Scientist: How does a small helical protein grip a surface where exposed hydrophobic side chains lie among charged ones? It has to cover the former without stranding the latter away from water. The target is a GntR C-terminal domain-containing protein from Streptosporangiaceae, and the binder is an 89-residue minibinder.

Target sequence: MNGTTPELNLEEERLLGIVLRADGPVGARLAGRQLRESGLEVSEATVSRIFKRLDDFGLTMPSGRKGRTLTEHGRRCAEALSARQRHEEEFARAFDIRTVEQLLDLLHARRGVEREIAGRAASKATDDDVASLEEILRSHERRLADDEDARQVGMDFHRAIARIAGSDLLGALAGAVLNESLIPLEKVLDVITGGHGTVGQSVPEHVEIVSAIRRRDPAAAEEAMARHLTRLIDEVTEFSRSDQVRIFDRLLMFTRQS

Starting binder sequence: MTKLEMLKNNIQTIKLFIAQIERELEKNREAIEASGYDEEVIEKARLYAEPMFDLLEYLQNLKAERVARYRREQAAAGNDDDEDDDDLD

Structure prediction before any mutation:
Amino acid sequence: MNGTTPELNLEEERLLGIVLRADGPVGARLAGRQLRESGLEVSEATVSRIFKRLDDFGLTMPSGRKGRTLTEHGRRCAEALSARQRHEEEFARAFDIRTVEQLLDLLHARRGVEREIAGRAASKATDDDVASLEEILRSHERRLADDEDARQVGMDFHRAIARIAGSDLLGALAGAVLNESLIPLEKVLDVITGGHGTVGQSVPEHVEIVSAIRRRDPAAAEEAMARHLTRLIDEVTEFSRSDQVRIFDRLLMFTRQS
Amino acid sequence: MTKLEMLKNNIQTIKLFIAQIERELEKNREAIEASGYDEEVIEKARLYAEPMFDLLEYLQNLKAERVARYRREQAAAGNDDDEDDDDLD
């Protein structure tokens, strides 16, 4: 199967990309310099060995004594890898939240994904699943009472519901929108607003969601999750209209760097 | 969570941000020293530090406001003879 794309490691993928972008044959010295500029510490000898492996895969070929060029197969593989990498980078960049407006976008995405997940969990939950959710709620309550960081436990609640829903696709989307980078964002919001609506109100709202799941009521679970996230959206929206939004954005940027 | 507990948690979070900013400013000063007071390093450091000084001033003022609010809530709850928690400052 000469058309099969081999699995490439990071160094091989980057080298293939360098050859794709070049205006002619690429030698080990030039490629090595470009790889080091990109953050990979490789010797010219290592680059030569990587080229040999790419030749063996049929992706590159020697061009006289001037270095390597792509084969036809290599060009197709390199273009496909480049397109995939661009999509991955665009996706990751969308979750690099630096402003209140971007935080609102994330909360809207969460509402869409998590309301569906809650409804499905209500249809699929076992008695053991409900007991697990109830234990997470008790842990959340204990952490709030003891001044421990309840934000991680709150996120675990949402992740547990996603697991109960049992969809690989919805689970992957939940993982993206329930990223641990949200914890610093909630800290900044709590600092500025005085904590009045974000952490303390989530526990009663989570209880409503679990009650609907226990009753096997998908419509009620969906609606309870949507209300929870709509409250968060409304609080951030109200804040976004305040004179303090520039300080919020700046503090948010600082927490991202730390 | 009570109003007092929420205010205390809020104050502690503000203190953590202040400490983090102060630590970054210290690293910034150390970078200037390590460069041998290179003018390009000093200018980069000044641009980096300027918004952090503004942020630090805002957070110090916010902390003071929340400590004052905590004291008022403490007095309203009849706990005005409780020992103060040094962690508020």
């Amino acid at each position: 199967m000469n058309g099969t794309t081999p699995e490439l490691n990071l160094e091989e993928e980057r080298l293939l990309g360098i050859v794709l972008r070049a205006d002619g044959p690429v030698g080990a010295r030039l490629a090595g310099r470009q790889l080091r500029e990109s953050g990979l510490e490789v010797s010219e000898a290592t680059v030569s060995r990587i080229f040999k492996r790419l030749d063996d895969f049929g992706l590159t070929m020697p061009s006289g004594r001037k270095g390597r060029t792509l084969t036809e197969h290599g060009r197709r593989c390199a273009e496909a890898l480049s397109a995939r990498q661009r999509h991955e980078e665009e996706f990751a960049r969308a979750f690099d939240i630096r402003t209140v407006e971007q935080l609102l976008d994330l909360l809207h995405a969460r509402r869409g994904v998590e309301r569906e997940i809650a409804g499905r969990a209500a249809s699929k939950a076992t008695d053991d699943d409900v007991a697990s959710l109830e234990e997470i709620l008790r842990s959340h309550e204990r952490r709030l009472a003891d001044d421990e960081d309840a934000r991680q436990v709150g996120m675990d609640f949402h992740r547990a519901i996603a697991r109960i829903a049992g969809s690989d696709l919805l689970g992957a989307l939940a993982g993206a929108v329930l990223n641990e980078s949200l914890i610093p964002l909630e800290k900044v919001l709590d600092v500025i607003t005085g904590g009045h609506g974000t952490v303390g109100q989530s526990v009663p709202e989570h209880v409503e969601i679990v009650s609907a799941i226990r009753r096997r009521d998908p419509a009620a679970a969906e609606e309870a999750m949507a209300r929870h996230l709509t409250r968060l959206i409304d609080e951030v929206t109200e804040f976004s209209r305040s004179d303090q939004v520039r300080i919020f954005d700046r503090l948010l940027m600082f927490t991202r760097q730390s | 969570m009570t109003k007092l507990e929420m205010l205390k948690n809020n104050i502690q979070t503000i203190k953590l941000f202040i400490a983090q900013i102060e630590r970054e400013l210290e690293k910034n000063r150390e970078a200037i020293e390590a460069s041998g007071y290179d003018e390009e390093v000093i200018e980069k450091a000044r641009l980096y530090a300027e918004p952090m000084f503004d942020l630090l001033e805002y957070l110090q003022n916010l902390k003071a406001e929340r400590v004052a609010r905590y004291r008022r809530e403490q007095a309203a709850a009849g706990n005005d003879d409780d020992e103060d928690d040094d962690d508020l400052d």

Colleague: Every structure here, and every gain, loss or lack of change, is computed rather than measured.

Scientist: What does L55M do in the binder's second helix?

Colleague: It ranks about the same as the start, which remains the running best. M55 lies against target R250, L251 and F254, but the starting design has no reliable pose, so there are no leucine contacts to compare.

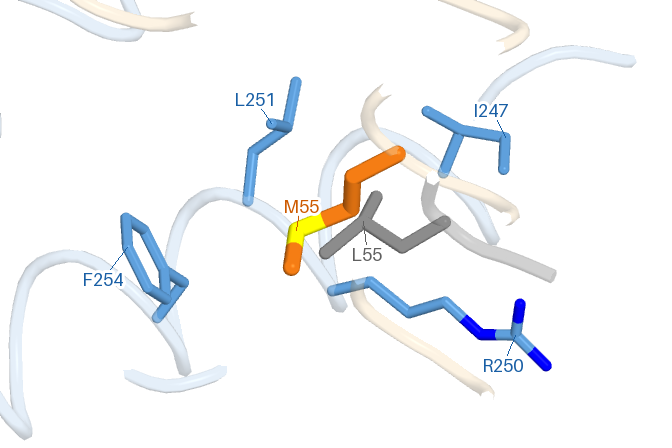
Binder L55M beside target I247, R250, L251 and F254, with the old side chain gray, the new one orange and target residues blue. The close-ups each come from a single predicted structure, whose polar contacts are dashed; only those that persist from model to model count as bonds in the text.

Scientist: And E24D, in the first helix?

Colleague: That mutant ranks better and becomes the running best. The binder now has a defined pose, with D24 against target F254. Aspartate keeps the charge and is one methylene shorter, which may fit more easily beside the ring, though this contact hardly explains the whole change.

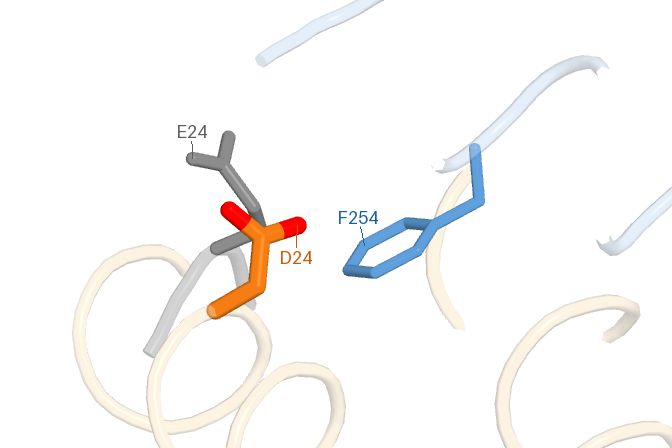
Binder E24D with target F254.

Scientist: What happens on adding K8H/N10H/M52F?

Colleague: They are predicted to diminish binding sharply and are dropped. In the running best, binder K8 forms a salt bridge with target D147, N10 hydrogen-bonds to target D190, including its backbone, and M52 touches target F254. The mutant cannot be placed reliably. Mostly neutral, bulky histidines may replace those polar partners poorly, but no single substitution can be blamed.

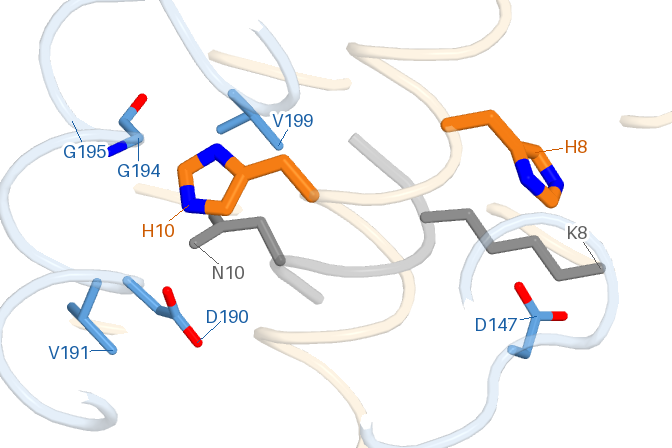
Binder N10H and K8H with target D147, D190, V191 and V199.

Scientist: How about N9D/T13I, both in the first helix?

Colleague: The pair ranks far worse, with no dependable pose, and is discarded. Binder N9 only grazes a patch that includes target E148 and D190, while T13 hydrogen-bonds to target R151 and D190. Aspartate would bring negative charge near acids, and isoleucine removes the hydroxyl. Either could account for the loss.

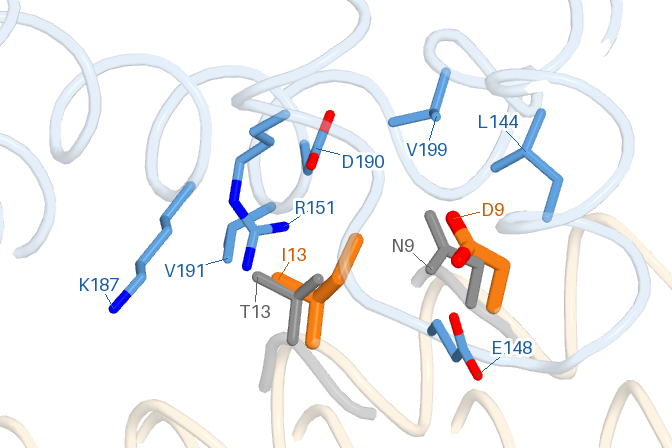
Binder T13I and N9D with target residues including E148, R151, K187 and D190.

Scientist: What comes of K8Y/I21F/D54L?

Colleague: This mutant is far inferior by the score, so the running best stands. Its placement is unresolved. It removes the charges behind two salt bridges, binder K8 to target D147 and binder D54 to target R250. It also enlarges binder I21, which already touches target F254, so crowding may add to the cost.

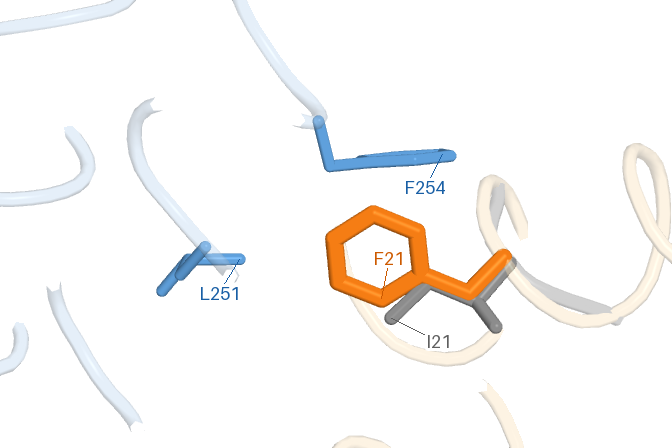
Binder I21F laid onto the earlier design's pose, with target L251 and F254.

Scientist: And D24Y/Y58I, one in each helix?

Colleague: They are expected to reduce affinity greatly and are not kept. Beforehand, binder D24 meets target F254, while Y58 hydrogen-bonds to target Q244 and rests against I247 and F248 there. Afterward, no convincing pose emerges. Isoleucine lacks tyrosine's reach and hydroxyl, and a ring at binder position 24 may be too large, but the effects cannot be separated.

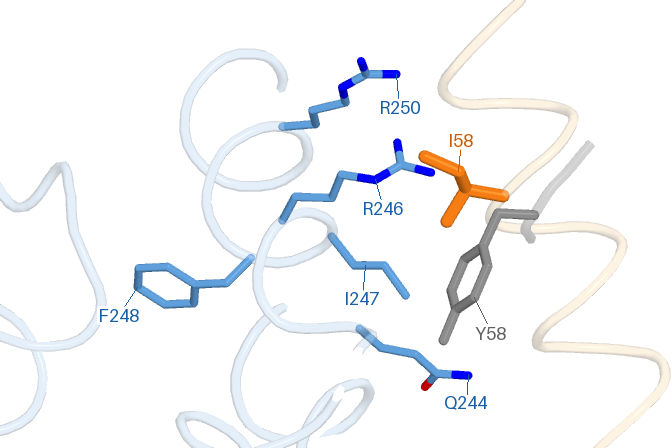
Binder Y58I with target Q244, R246, I247, F248 and R250.

Scientist: What does L7K do alone?

Colleague: The ranking is essentially unchanged, and leucine stays. L7, in the first helix, has no persistent target contact, whereas K7 reaches target V199. Elsewhere, binder R66 gains a hydrogen bond to the backbone of target V191, and binder T13 loses its bond to target D190. The gains and the loss may cancel.

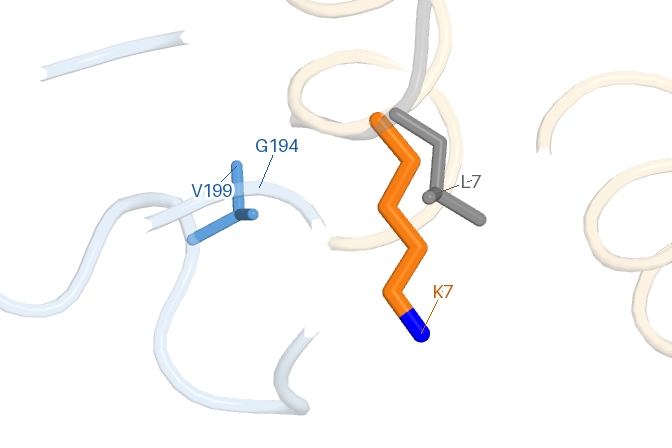
Binder L7K with target G194 and V199.

Scientist: How does Q12N/Y48H fare?

Colleague: It is predicted to boost binding, and both substitutions carry forward. Binder Q12 has no lasting partner, but the shorter N12 hydrogen-bonds to target D147. In the second helix, Y48 brushes target F254 and Q257, while H48 makes no regular contact in this mutant. The new bond is a plausible cause, although neither substitution is tested alone.

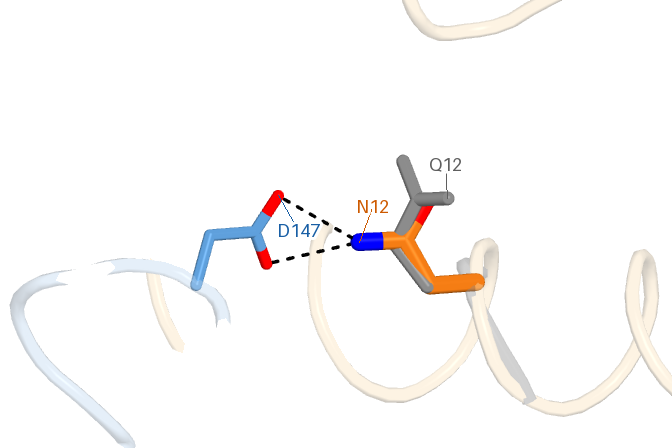
Binder Q12N with target D147.

Scientist: What about M6V/I14M/L55G?

Colleague: That combination ranks far worse and is set aside, its binding mode uncertain. In the running best, binder M6 lies on target G200, I14 on target V191, and L55 on target R250 and L251. Valine shortens the first side chain, methionine reshapes the second, and glycine deletes the third and may loosen its helix. Lost packing is a reasonable inference.

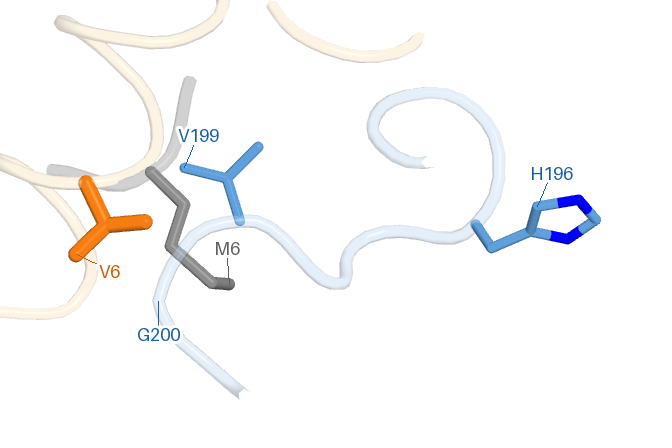
Binder M6V with target H196, V199 and G200.

Scientist: And E5D/N12R/A19G, all along the first helix?

Colleague: This mutant is superior by the score and takes over as the running best. R12 turns the hydrogen bond with target D147 into a salt bridge, which should suit that acidic loop. D5 touches target L144, where E5 has no stable contact, and binder position 19 has no steady partner either way. Binder M6 replaces M1 against target L144, L7 meets target V199, and R66 bonds to the backbone of target V191, so the benefit may be distributed.

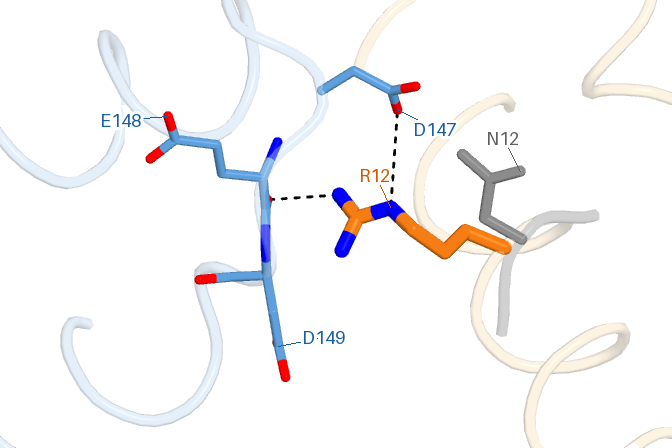
Binder N12R with target D147, E148 and D149.

Scientist: What is the effect of R12D/Q20E/D54L?

Colleague: Affinity is expected to fall steeply, and none of the three is retained. No trustworthy pose remains. Binder D12 would face target D147 with a like charge, E20 puts a charge where glutamine lies on target F254, and L54 cannot keep the salt bridge to target R250. Both mutants containing D54L fare badly, but each carries other suspects.

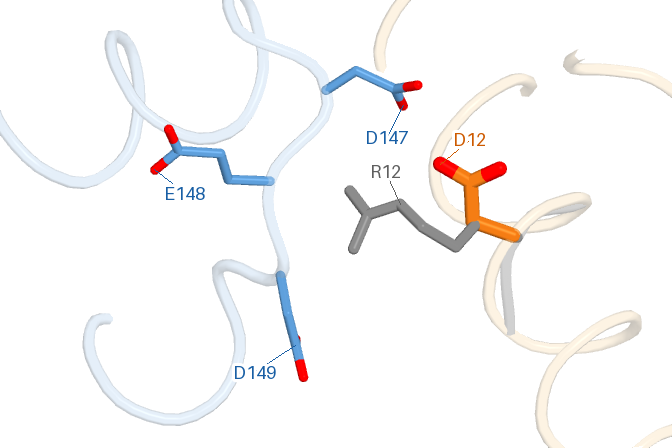
Binder R12D laid onto the earlier design's pose, with target D147, E148 and D149.

Scientist: And M52A by itself?

Colleague: It ranks far worse, so methionine stays. M52 reaches from the second helix to target F254, and with alanine the binder has no settled placement. This time the effect belongs to one position. Since the earlier mutant containing M52F also fares badly, a long, flexible hydrophobic side chain may be what fits.

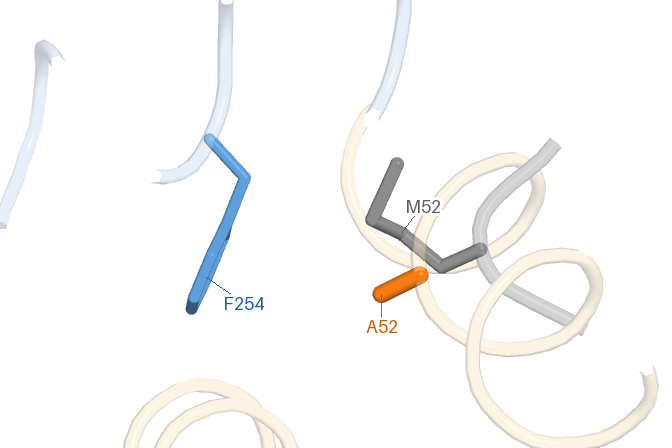
Binder M52A with target F254.

Scientist: What does F17M do in the first helix?

Colleague: It is predicted to diminish binding, and phenylalanine is kept. F17 spans target K187, V188, V191, L251 and T255, while M17 reaches only V191 and F254. Binder N9, N10 and L55 gain contacts, but D5, I14 and D24 lose some. The broad ring probably fills the space between target helices better than a slender chain.

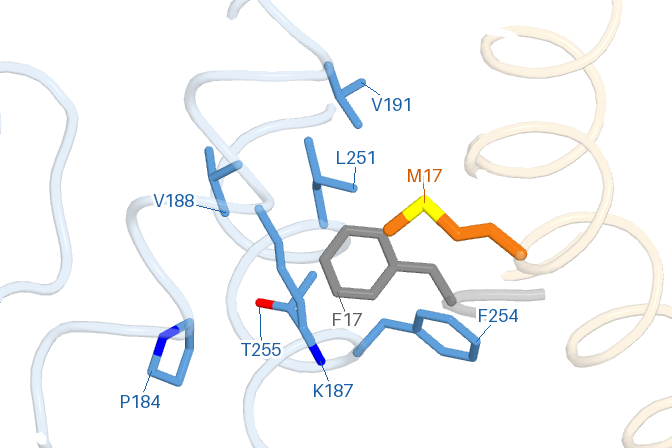
Binder F17M with target residues including K187, V188, V191, L251 and F254.

Scientist: How about I21A, a turn farther along?

Colleague: That substitution is expected to enhance affinity and joins the running best. Alanine still touches target F254, as isoleucine does. Binder F17 now reaches that ring too, D5 gains target A145, and N10 gains target V199. In exchange, binder I14 leaves target V191, F17 leaves target V188, and Y58 loses its bond to target Q244. Less bulk may let the helix settle around target F254, consistent with the poor showing of the mutant containing I21F.

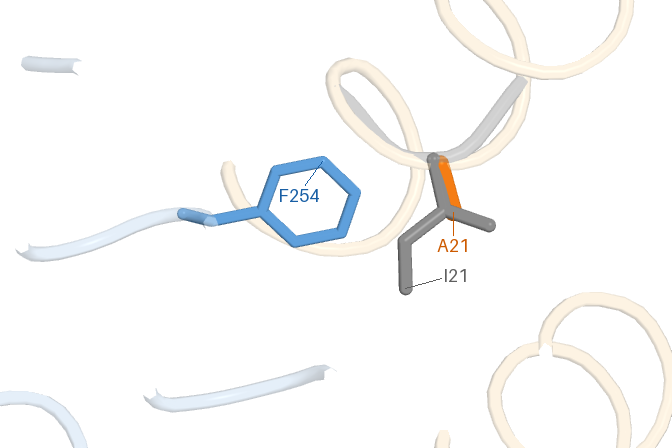
Binder I21A with target F254, the old binder laid onto the new pose.

Scientist: What happens with D5E/R12E/F17Y?

Colleague: The mutant is greatly inferior by the score and is rejected. It has no clear pose. In the running best, binder D5 touches target L144 and A145, R12 pairs with target D147, and F17 sits among target V191, L251 and F254. E12 could repel the acidic loop, as suspected for D12, and Y17 could bury an unpartnered hydroxyl. E5 occurs in earlier running bests, so it seems a less likely cause.

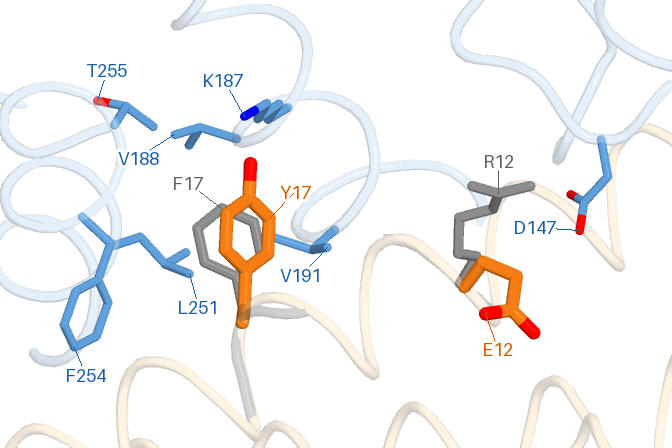
Binder F17Y and R12E laid onto the earlier design's pose, with target residues including D147, V191, L251 and F254.

Scientist: And P51G/R69E/N79L?

Colleague: It ranks better, and all three are kept. In the second helix, P51 lies against target R250 and R69 against target G197, whereas G51 and E69 only skim them. Binder position 79, in a loop, has no sustained contact before or after. Meanwhile, binder K3 gains a hydrogen bond to the backbone of target G197, and M52 gains target M253. Removing proline may let the helix adjust, but the contacts do not single out a cause.

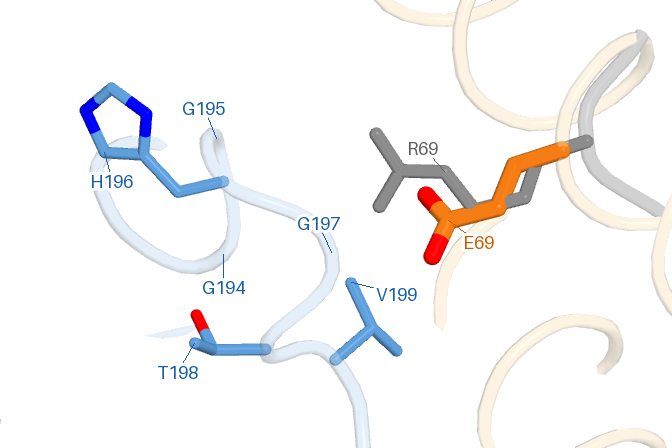
Binder R69E with the target loop from G194 to V199.

Scientist: Which design is best overall?

Colleague: The one carrying E5D/Q12R/A19G/I21A/E24D/Y48H/P51G/R69E/N79L. It ranks far better than the start, and its interface is predicted with confidence.

Final binder sequence: MTKLDMLKNNIRTIKLFIGQAERDLEKNREAIEASGYDEEVIEKARLHAEGMFDLLEYLQNLKAERVAEYRREQAAAGLDDDEDDDDLD

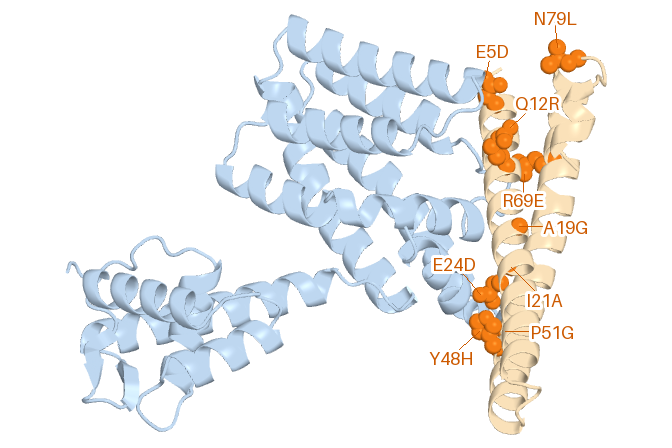
The whole final complex, with the target pale blue, the binder pale orange and side chains that differ from the start as orange spheres.

Scientist: So what does this target want from a binder?

Colleague: The predictions favor a close fit around target F254 and the neighboring L251 and V191. Single substitutions give the clearest guidance: phenylalanine at binder position 17, a long methionine at 52, a small alanine at 21, and aspartate over glutamate at 24. Binder Q20, L55, Y58 and L62 extend that packing in the final model, and M6 covers target L144, G200 and V203, though their individual worth is less certain.

Around that core, the predictions favor matched polar partners. Binder R12 pairs with target D147, and D54 with a target arginine, R246 in the final model and R250 earlier. Binder T13 hydrogen-bonds to target R151 and H48 to target R250, while binder K3, N10, Y58 and R66 bond to the target's backbone.

They disfavor trimming binder M52 or giving up the ring of F17. On the weaker evidence of combined substitutions, they also disfavor acids at binder positions 9 and 12, large rings at 21 and 24, and hydrophobic replacements for T13 and D54.